User: What surface of the target does this binder cover?

Model: It covers a loop-rich face of 2-amino-4-hydroxy-6-hydroxymethyldihydropteridine pyrophosphokinase from Acidobacteriota, where prolines and leucines lie beside several arginines. All structures and binding changes here are a model's predictions, not measurements.

User: Here is the target: MSAARPFGFALGANLDSPRDAIAAALERLARRFGPLEVAPLYRSEPVSPIPQPEYLNTVALGHGPQEPEELLAGALAVEAELGRRRDLPLGPRRIDLDLLFVGDLERDAPGLRLPHPRLRERRFVLAPLADLVPDLALPPDGRRVGDLLAALPGGPWVKRLRSEDPCC

And the starting 88-residue minibinder: SEEDEVARILELLKKVFMEALKRGPDGIKPYEIDWLYDFGEYLYDESYRDLYDELLELLEILIKKAGPKNARILKKYYEDFKRDYAKQ

The two are predicted to dock like this:
Amino acid sequence: MSAARPFGFALGANLDSPRDAIAAALERLARRFGPLEVAPLYRSEPVSPIPQPEYLNTVALGHGPQEPEELLAGALAVEAELGRRRDLPLGPRRIDLDLLFVGDLERDAPGLRLPHPRLRERRFVLAPLADLVPDLALPPDGRRVGDLLAALPGGPWVKRLRSEDPCC
Amino acid sequence: SEEDEVARILELLKKVFMEALKRGPDGIKPYEIDWLYDFGEYLYDESYRDLYDELLELLEILIKKAGPKNARILKKYYEDFKRDYAKQ
């Protein structure tokens, strides 16, 4: 019997209809894990040496009793449901889901590291996450999401999607 | 084959990082290190052991030649990848 904890997913896509893929992923995650709070969509420069289209990115926050392993398994299942994974490494993505954090829990195993080890370095994650929980403190040092975002050096661009932006 | 395409991506990474080092010890940008992390996870998940060993060799070279801040990050990934491999 587990206490309920906040948890977060990052979502990204740049193939076919990225907005539709993200919306479908959010619906499936919510069916599995309950209501989600979803940040604004962001456009982002691909972080890859391989030429490819710009990404749409967002984050989704939930709250529930699930263990990290269950949350990860659900994210992997949603990825599988939305398409077959034949993507080459560092190439374009139909849909990517990453588990970012589960409360203040820490994990350090292949395929399941919490908080996600790249979270602190990725503007395309920190920007939408800061829209929802700028004061969220992350282990191990307790730094807040908003402070992490503000401290990021220059790098690939990230732009919040405005309401008048073209539909994807 | 798929493994041949993955091997070509590793060769691309080697080329990109060697060119970055020509710009000096700090020529590697922090977000480019992210590529090595993601690629390493892919190689582990798909059990491309020979390519994983090649990635570890690339990391060793980069650790020796990068500036201290980048070298520290690269060393952390190198240690994580070695530990992950030993658990396999």

What does aspartate in place of the binder's Tyr77 do?

Model: Tyr77, in helix 4, lies against the target's Arg118 and hydrogen-bonds to it. The variant is predicted to bind more tightly. Asp77 forms a salt bridge with that arginine, so pairing opposite charges plausibly outweighs the lost ring contact. It carries forward.

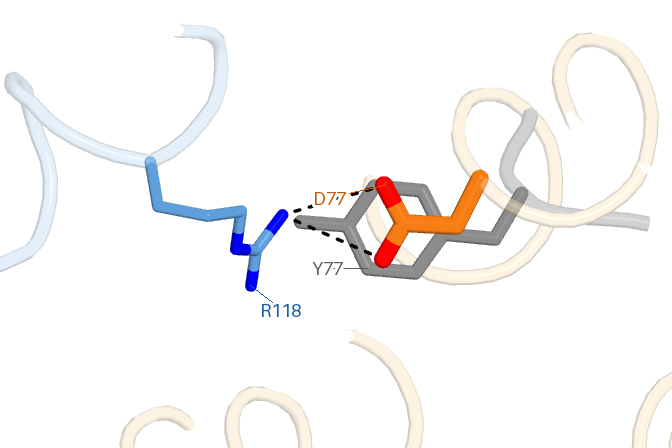
Aspartate in place of Tyr77 beside Arg118, with the old side chain gray, the new one orange and target residues blue. The close-ups each come from a single predicted structure, whose polar contacts are dashed; the description keeps to bonds found in a majority of the models.

User: What about glutamine in place of both Glu5 and Asp38, with alanine in place of Lys87?

Model: On the target, Glu5 rests on Leu88, Asp38 pairs with Arg122, and Lys87 grazes Asp108. Computed binding goes up, and all three substitutions stay. Gln5 still meets Leu88, and Ala87 makes no lasting contact. Gln38 trades the salt bridge for a hydrogen bond to the target's Val47 backbone and contact with Leu90. A neutral amide may suit that partly nonpolar spot, though the gain belongs to the set.

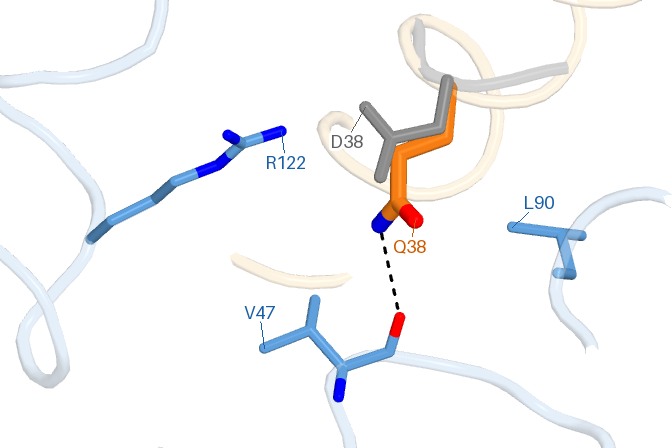
Glutamine in place of Asp38, with the target's Val47, Leu90 and Arg122.

User: And threonine in place of Ile9?

Model: Ile9, in helix 1, touches the target's Ile50 and Pro89. The variant ranks about level with the best design so far and is not kept. The smaller threonine holds Pro89 but loses Ile50, suggesting that the latter contact is dispensable.

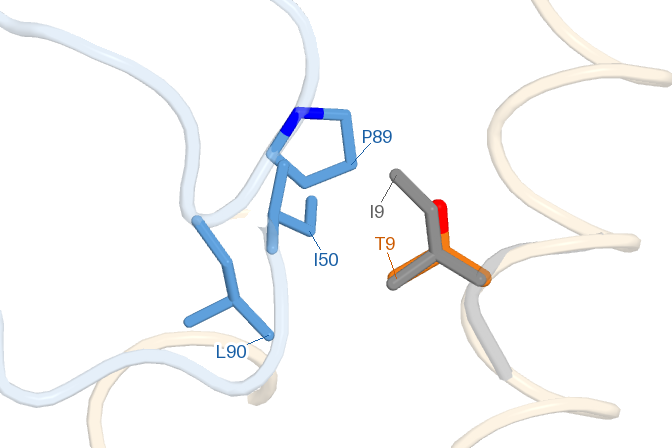
Threonine in place of Ile9, near the target's Ile50, Pro89 and Leu90.

User: How does glutamate in place of Asp84 fare?

Model: Asp84, in helix 4, sits against the target's Pro110 and forms a salt bridge with Arg113. The substitution is expected to hurt badly. Glu84 keeps both partners and adds a hydrogen bond to the target's Gly111 backbone, while the binder's Tyr44 leaves Pro110. The contacts do not explain so large a drop, though the longer side chain may fit less well.

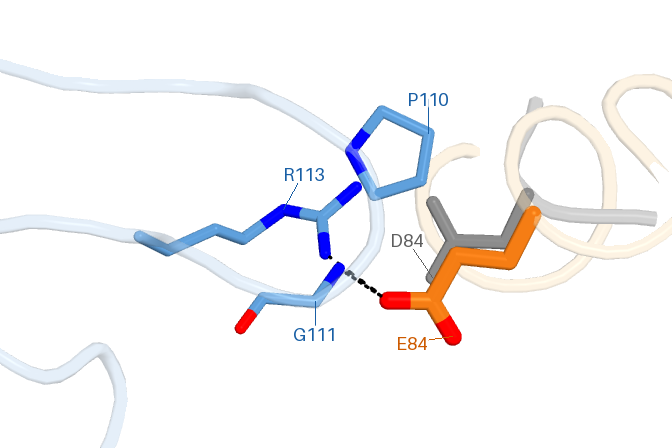
Glutamate in place of Asp84, with the target's Pro110, Gly111 and Arg113.

User: And proline in place of Asp84?

Model: Against the same aspartate, with its Pro110 and Arg113 contacts, this variant is far less likely to bind, by the model. Pro84 touches Pro110 but cannot form the salt bridge, and proline may also distort the helix. Since glutamate keeps the charge and also ranks far lower, shape probably matters too.

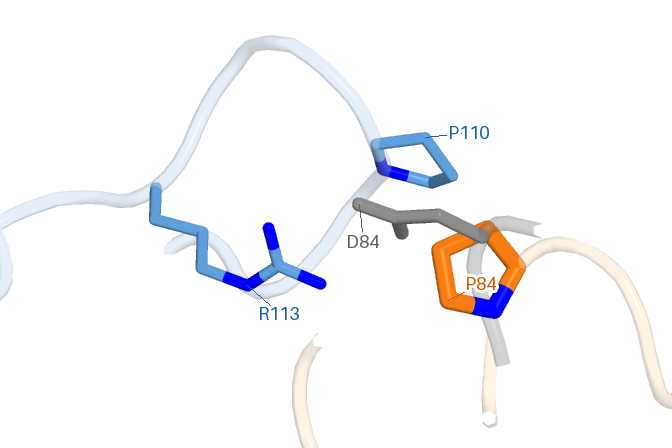
Proline in place of Asp84, beside the target's Pro110 and Arg113.

User: What about phenylalanine in place of Tyr37, glutamate in place of Asp80 and alanine in place of Arg83?

Model: Tyr37 lies on the target's Pro117 and Arg118. Asp80 pairs with the target's Arg113, and Arg83 with its Asp108, although each also sits near a like charge. Computed binding falls sharply. Phe37 retains only Arg118, Glu80 touches Arg113 without a salt bridge, and Ala83 has no stable partner. The binder's Tyr31 also slips off the target's Gly155 and Pro156. These losses may add up, but none can be singled out.

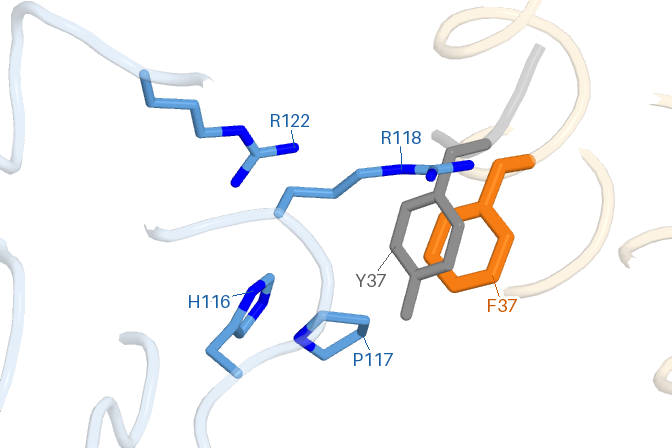
Phenylalanine in place of Tyr37, with the target's His116, Pro117, Arg118 and Arg122.

User: How about methionine in place of Gln5, phenylalanine in place of Tyr31 and histidine in place of Gln38?

Model: On the target, Gln5 meets Leu88, Tyr31 covers Gly155 and Pro156, and Gln38 touches Leu90 and bonds to the Val47 backbone. This variant is predicted to bind much more weakly. Met5 and Phe31 keep their partners, whereas His38 leaves both of its own and hydrogen-bonds to the target's Arg122. That switch is a plausible cause, though it is not isolated.

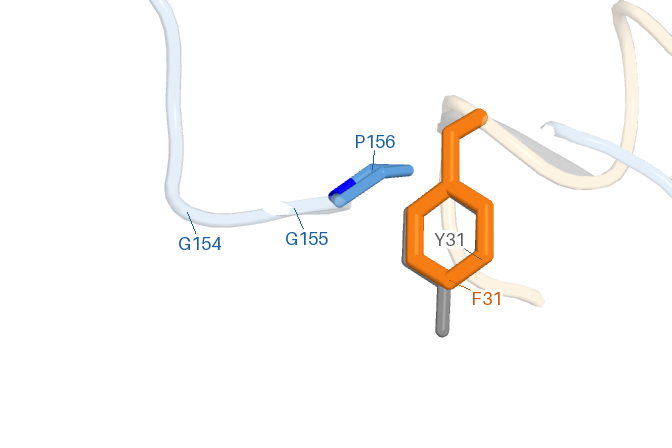
Phenylalanine in place of Tyr31, beside the target's Gly154, Gly155 and Pro156.

User: What happens with arginine in place of Glu2, aspartate in place of Glu46 and histidine in place of Asp77?

Model: Glu2 brushes the target's Arg86, Glu46 has no regular contact, and Asp77 pairs with the target's Arg118. Computed binding is essentially unchanged, so none is adopted. Arg2 bonds to the Arg86 backbone and lies on the target's Leu88, while Asp46 stays out of the interface. His77 replaces the salt bridge with a hydrogen bond and packing. A gain and a loss might cancel, or each change may matter little.

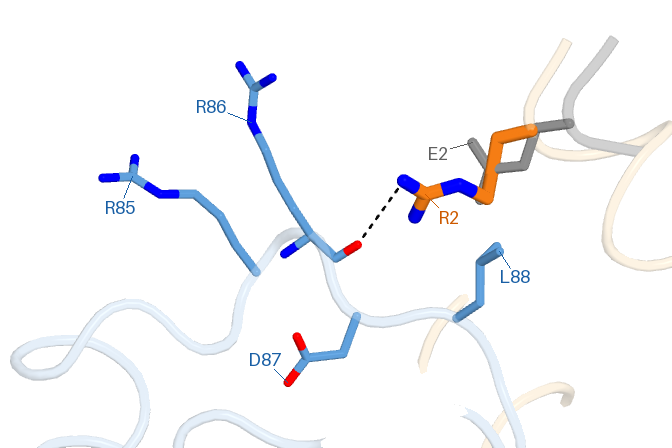
Arginine in place of Glu2, along the target's Arg85, Arg86, Asp87 and Leu88.

User: And tryptophan in place of Gln38, asparagine in place of Tyr42 and aspartate in place of Arg83?

Model: Gln38 engages the target's Val47 and Leu90, Tyr42 rests on its Pro89, and Arg83 pairs with its Asp108. The variant ranks lower. Asn42 keeps Pro89, but Trp38 lies against the target's Arg122 instead, and Asp83 only skims its Pro110 and Arg113. The binder's Tyr44 and Asp84 also lose Pro110. A ring at position 38 again gives up the backbone bond, which may contribute.

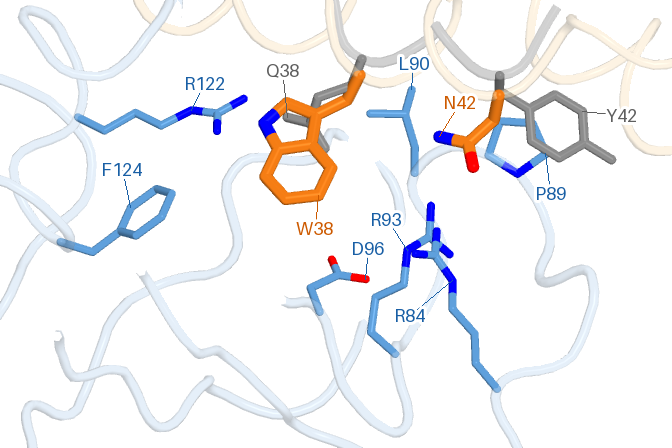
Tryptophan in place of Gln38 and asparagine in place of Tyr42, with the target's Arg84, Pro89, Leu90, Arg93, Asp96, Arg122 and Phe124.

User: What does tyrosine in place of Asp84 do?

Model: It replaces the aspartate that meets the target's Pro110 and Arg113, and computed binding goes down. Tyr84 spreads over the target's Asp108, Ala109, Pro110 and Arg113, hydrogen-bonding to both charged residues, but the salt bridge is gone. Taken with glutamate and proline, this suggests that a short acidic side chain matters more here than broad contact.

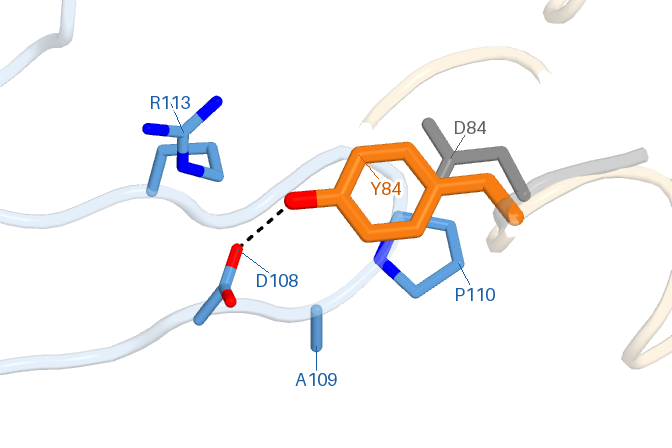
Tyrosine in place of Asp84, against the target's Asp108, Ala109, Pro110 and Arg113.

User: What about glutamate in place of both Gln5 and Asp34, with isoleucine in place of Leu13?

Model: On the target, Gln5 touches Leu88 and Leu13 touches Leu90, while Asp34 lies against Val47 and Arg118 and pairs with Arg122. The combination is expected to hurt. Glu5 and Ile13 keep their partners, and Glu34 forms salt bridges with both arginines. The binder's Leu12 loses the target's Pro49, but the contacts offer no clear explanation.

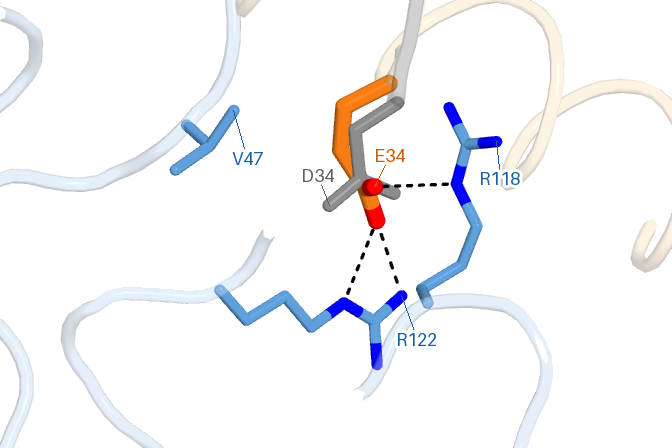
Glutamate in place of Asp34, with the target's Val47, Arg118 and Arg122.

User: And lysine in place of Arg83?

Model: Arg83 pairs with the target's Asp108 while sitting near its like-charged Arg113. Predicted binding holds about steady, and arginine stays. Lys83 preserves the salt bridge and is no longer close to Arg113, so that repulsion probably costs little.

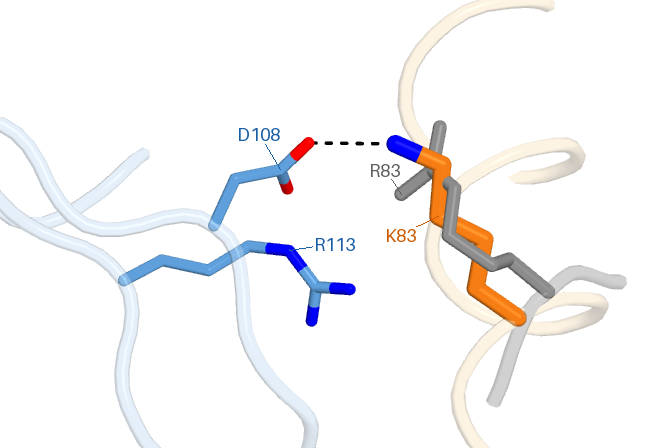
Lysine in place of Arg83, near the target's Asp108 and Arg113.

User: How about arginine in place of both Glu2 and Lys76, with histidine in place of Tyr42?

Model: Glu2 only grazes the target's Arg86, Lys76 has no settled partner, and Tyr42 rests on the target's Pro89. This variant is more likely to bind, by the model, and becomes the best design so far. His42 keeps Pro89, and Arg2 again reaches the target's Arg86 backbone and Leu88. Arg76 bonds to the target's Pro117 backbone and pairs with Glu121, despite nearby Arg118. The long arginines plausibly add anchors at the interface's edges, though neither is tested alone.

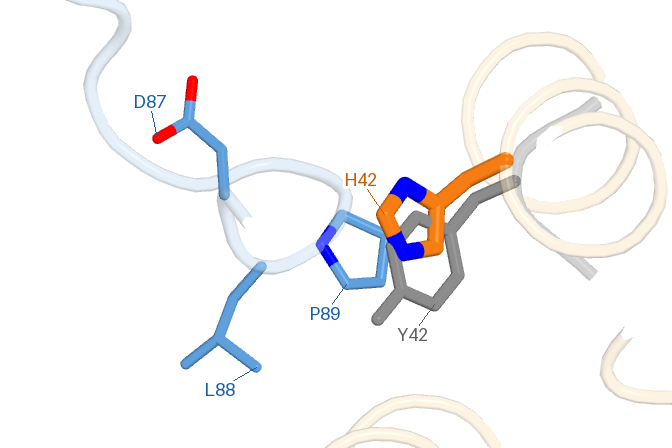
Histidine in place of Tyr42, beside the target's Asp87, Leu88 and Pro89.

User: What about leucine in place of Ile33, asparagine in place of Asp80 and serine in place of Arg83?

Model: Ile33 brushes the target's Arg118, while Asp80 and Arg83 pair with its Arg113 and Asp108, respectively. The ranking hardly moves, and the set is not kept. Leu33 remains marginal, Asn80 hydrogen-bonds to Arg113, and Ser83 just grazes it. Both salt bridges disappear, but so do the nearby like-charge pairings, which may compensate.

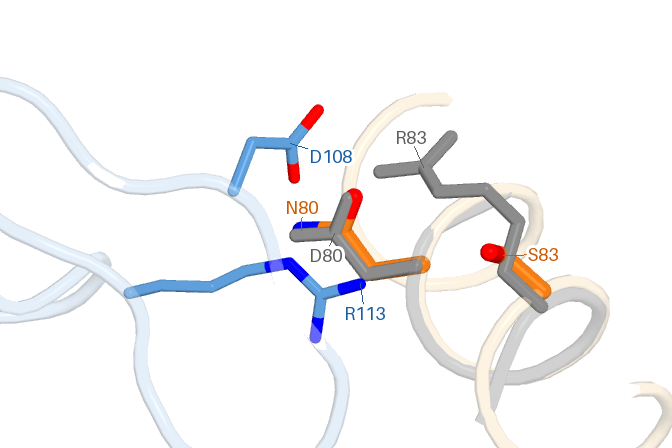
Asparagine in place of Asp80 and serine in place of Arg83, with the target's Asp108 and Arg113.

User: And leucine in place of Val6, valine in place of Ile9 and glutamate in place of Asp34?

Model: On the target, Val6 touches Pro89, Ile9 spans Ile50, Leu88 and Pro89, and Asp34 meets Val47 and pairs with Arg122. The variant is predicted to bind far more weakly. Leu6 and Val9 touch only Pro89, Glu34 adds a salt bridge to the target's Arg118, and the binder's Gln38 loses its bond to the Val47 backbone. Threonine is tolerated at position 9, so a smaller side chain there seems an insufficient explanation. Glu34, common to two lower-ranking variants, is suspect but never isolated.

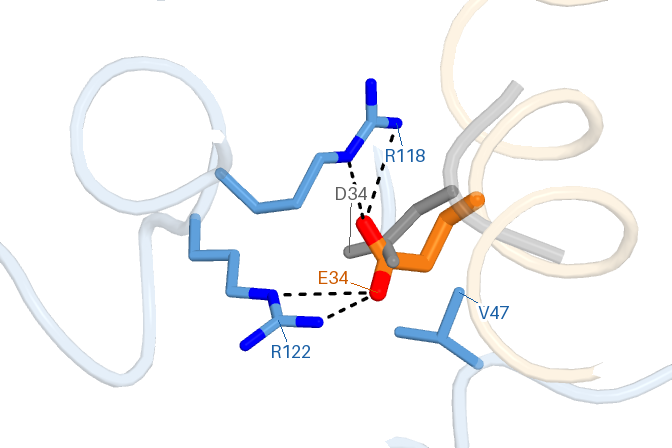
Glutamate in place of Asp34, among the target's Val47, Arg118 and Arg122.

User: Which design ranks highest overall?

Model: The one carrying Arg2, Gln5, Gln38, His42, Arg76, Asp77 and Ala87. It ranks far above the start, with a confidently predicted interface.

Its sequence is: SREDQVARILELLKKVFMEALKRGPDGIKPYEIDWLYQFGEHLYDESYRDLYDELLELLEILIKKAGPKNARILKRDYEDFKRDYAAQ

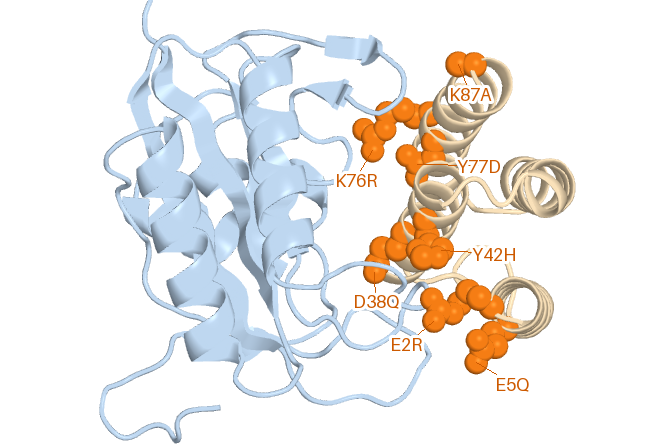
The final complex, with the target pale blue, the binder pale orange and side chains that differ from the start as orange spheres.

User: So what does this target want from a binder?

Model: The predictions favor nonpolar cover for the target's Val47 to Ile50 and Leu88 to Leu90 loops, supplied by the binder's Val6, Ile9, Leu13, Trp35 and Phe39. The binder's Tyr31 and Tyr37 cover the target's Pro156 and Pro117.

They also favor short acidic side chains facing the target's arginines: Asp84 at Arg113 and Asp77 at Arg118, each supported by single substitutions, and less certainly Asp34 at Arg122. Glutamine at binder position 38 and arginines at 2 and 76 reach the target's backbone, though their support comes from combined changes. Positions 9 and 83 allow some variation.

The model disfavors glutamate, proline or tyrosine at binder position 84 and, more tentatively, rings at 38 and glutamate at 34. Extra contacts alone do not reliably raise predicted binding.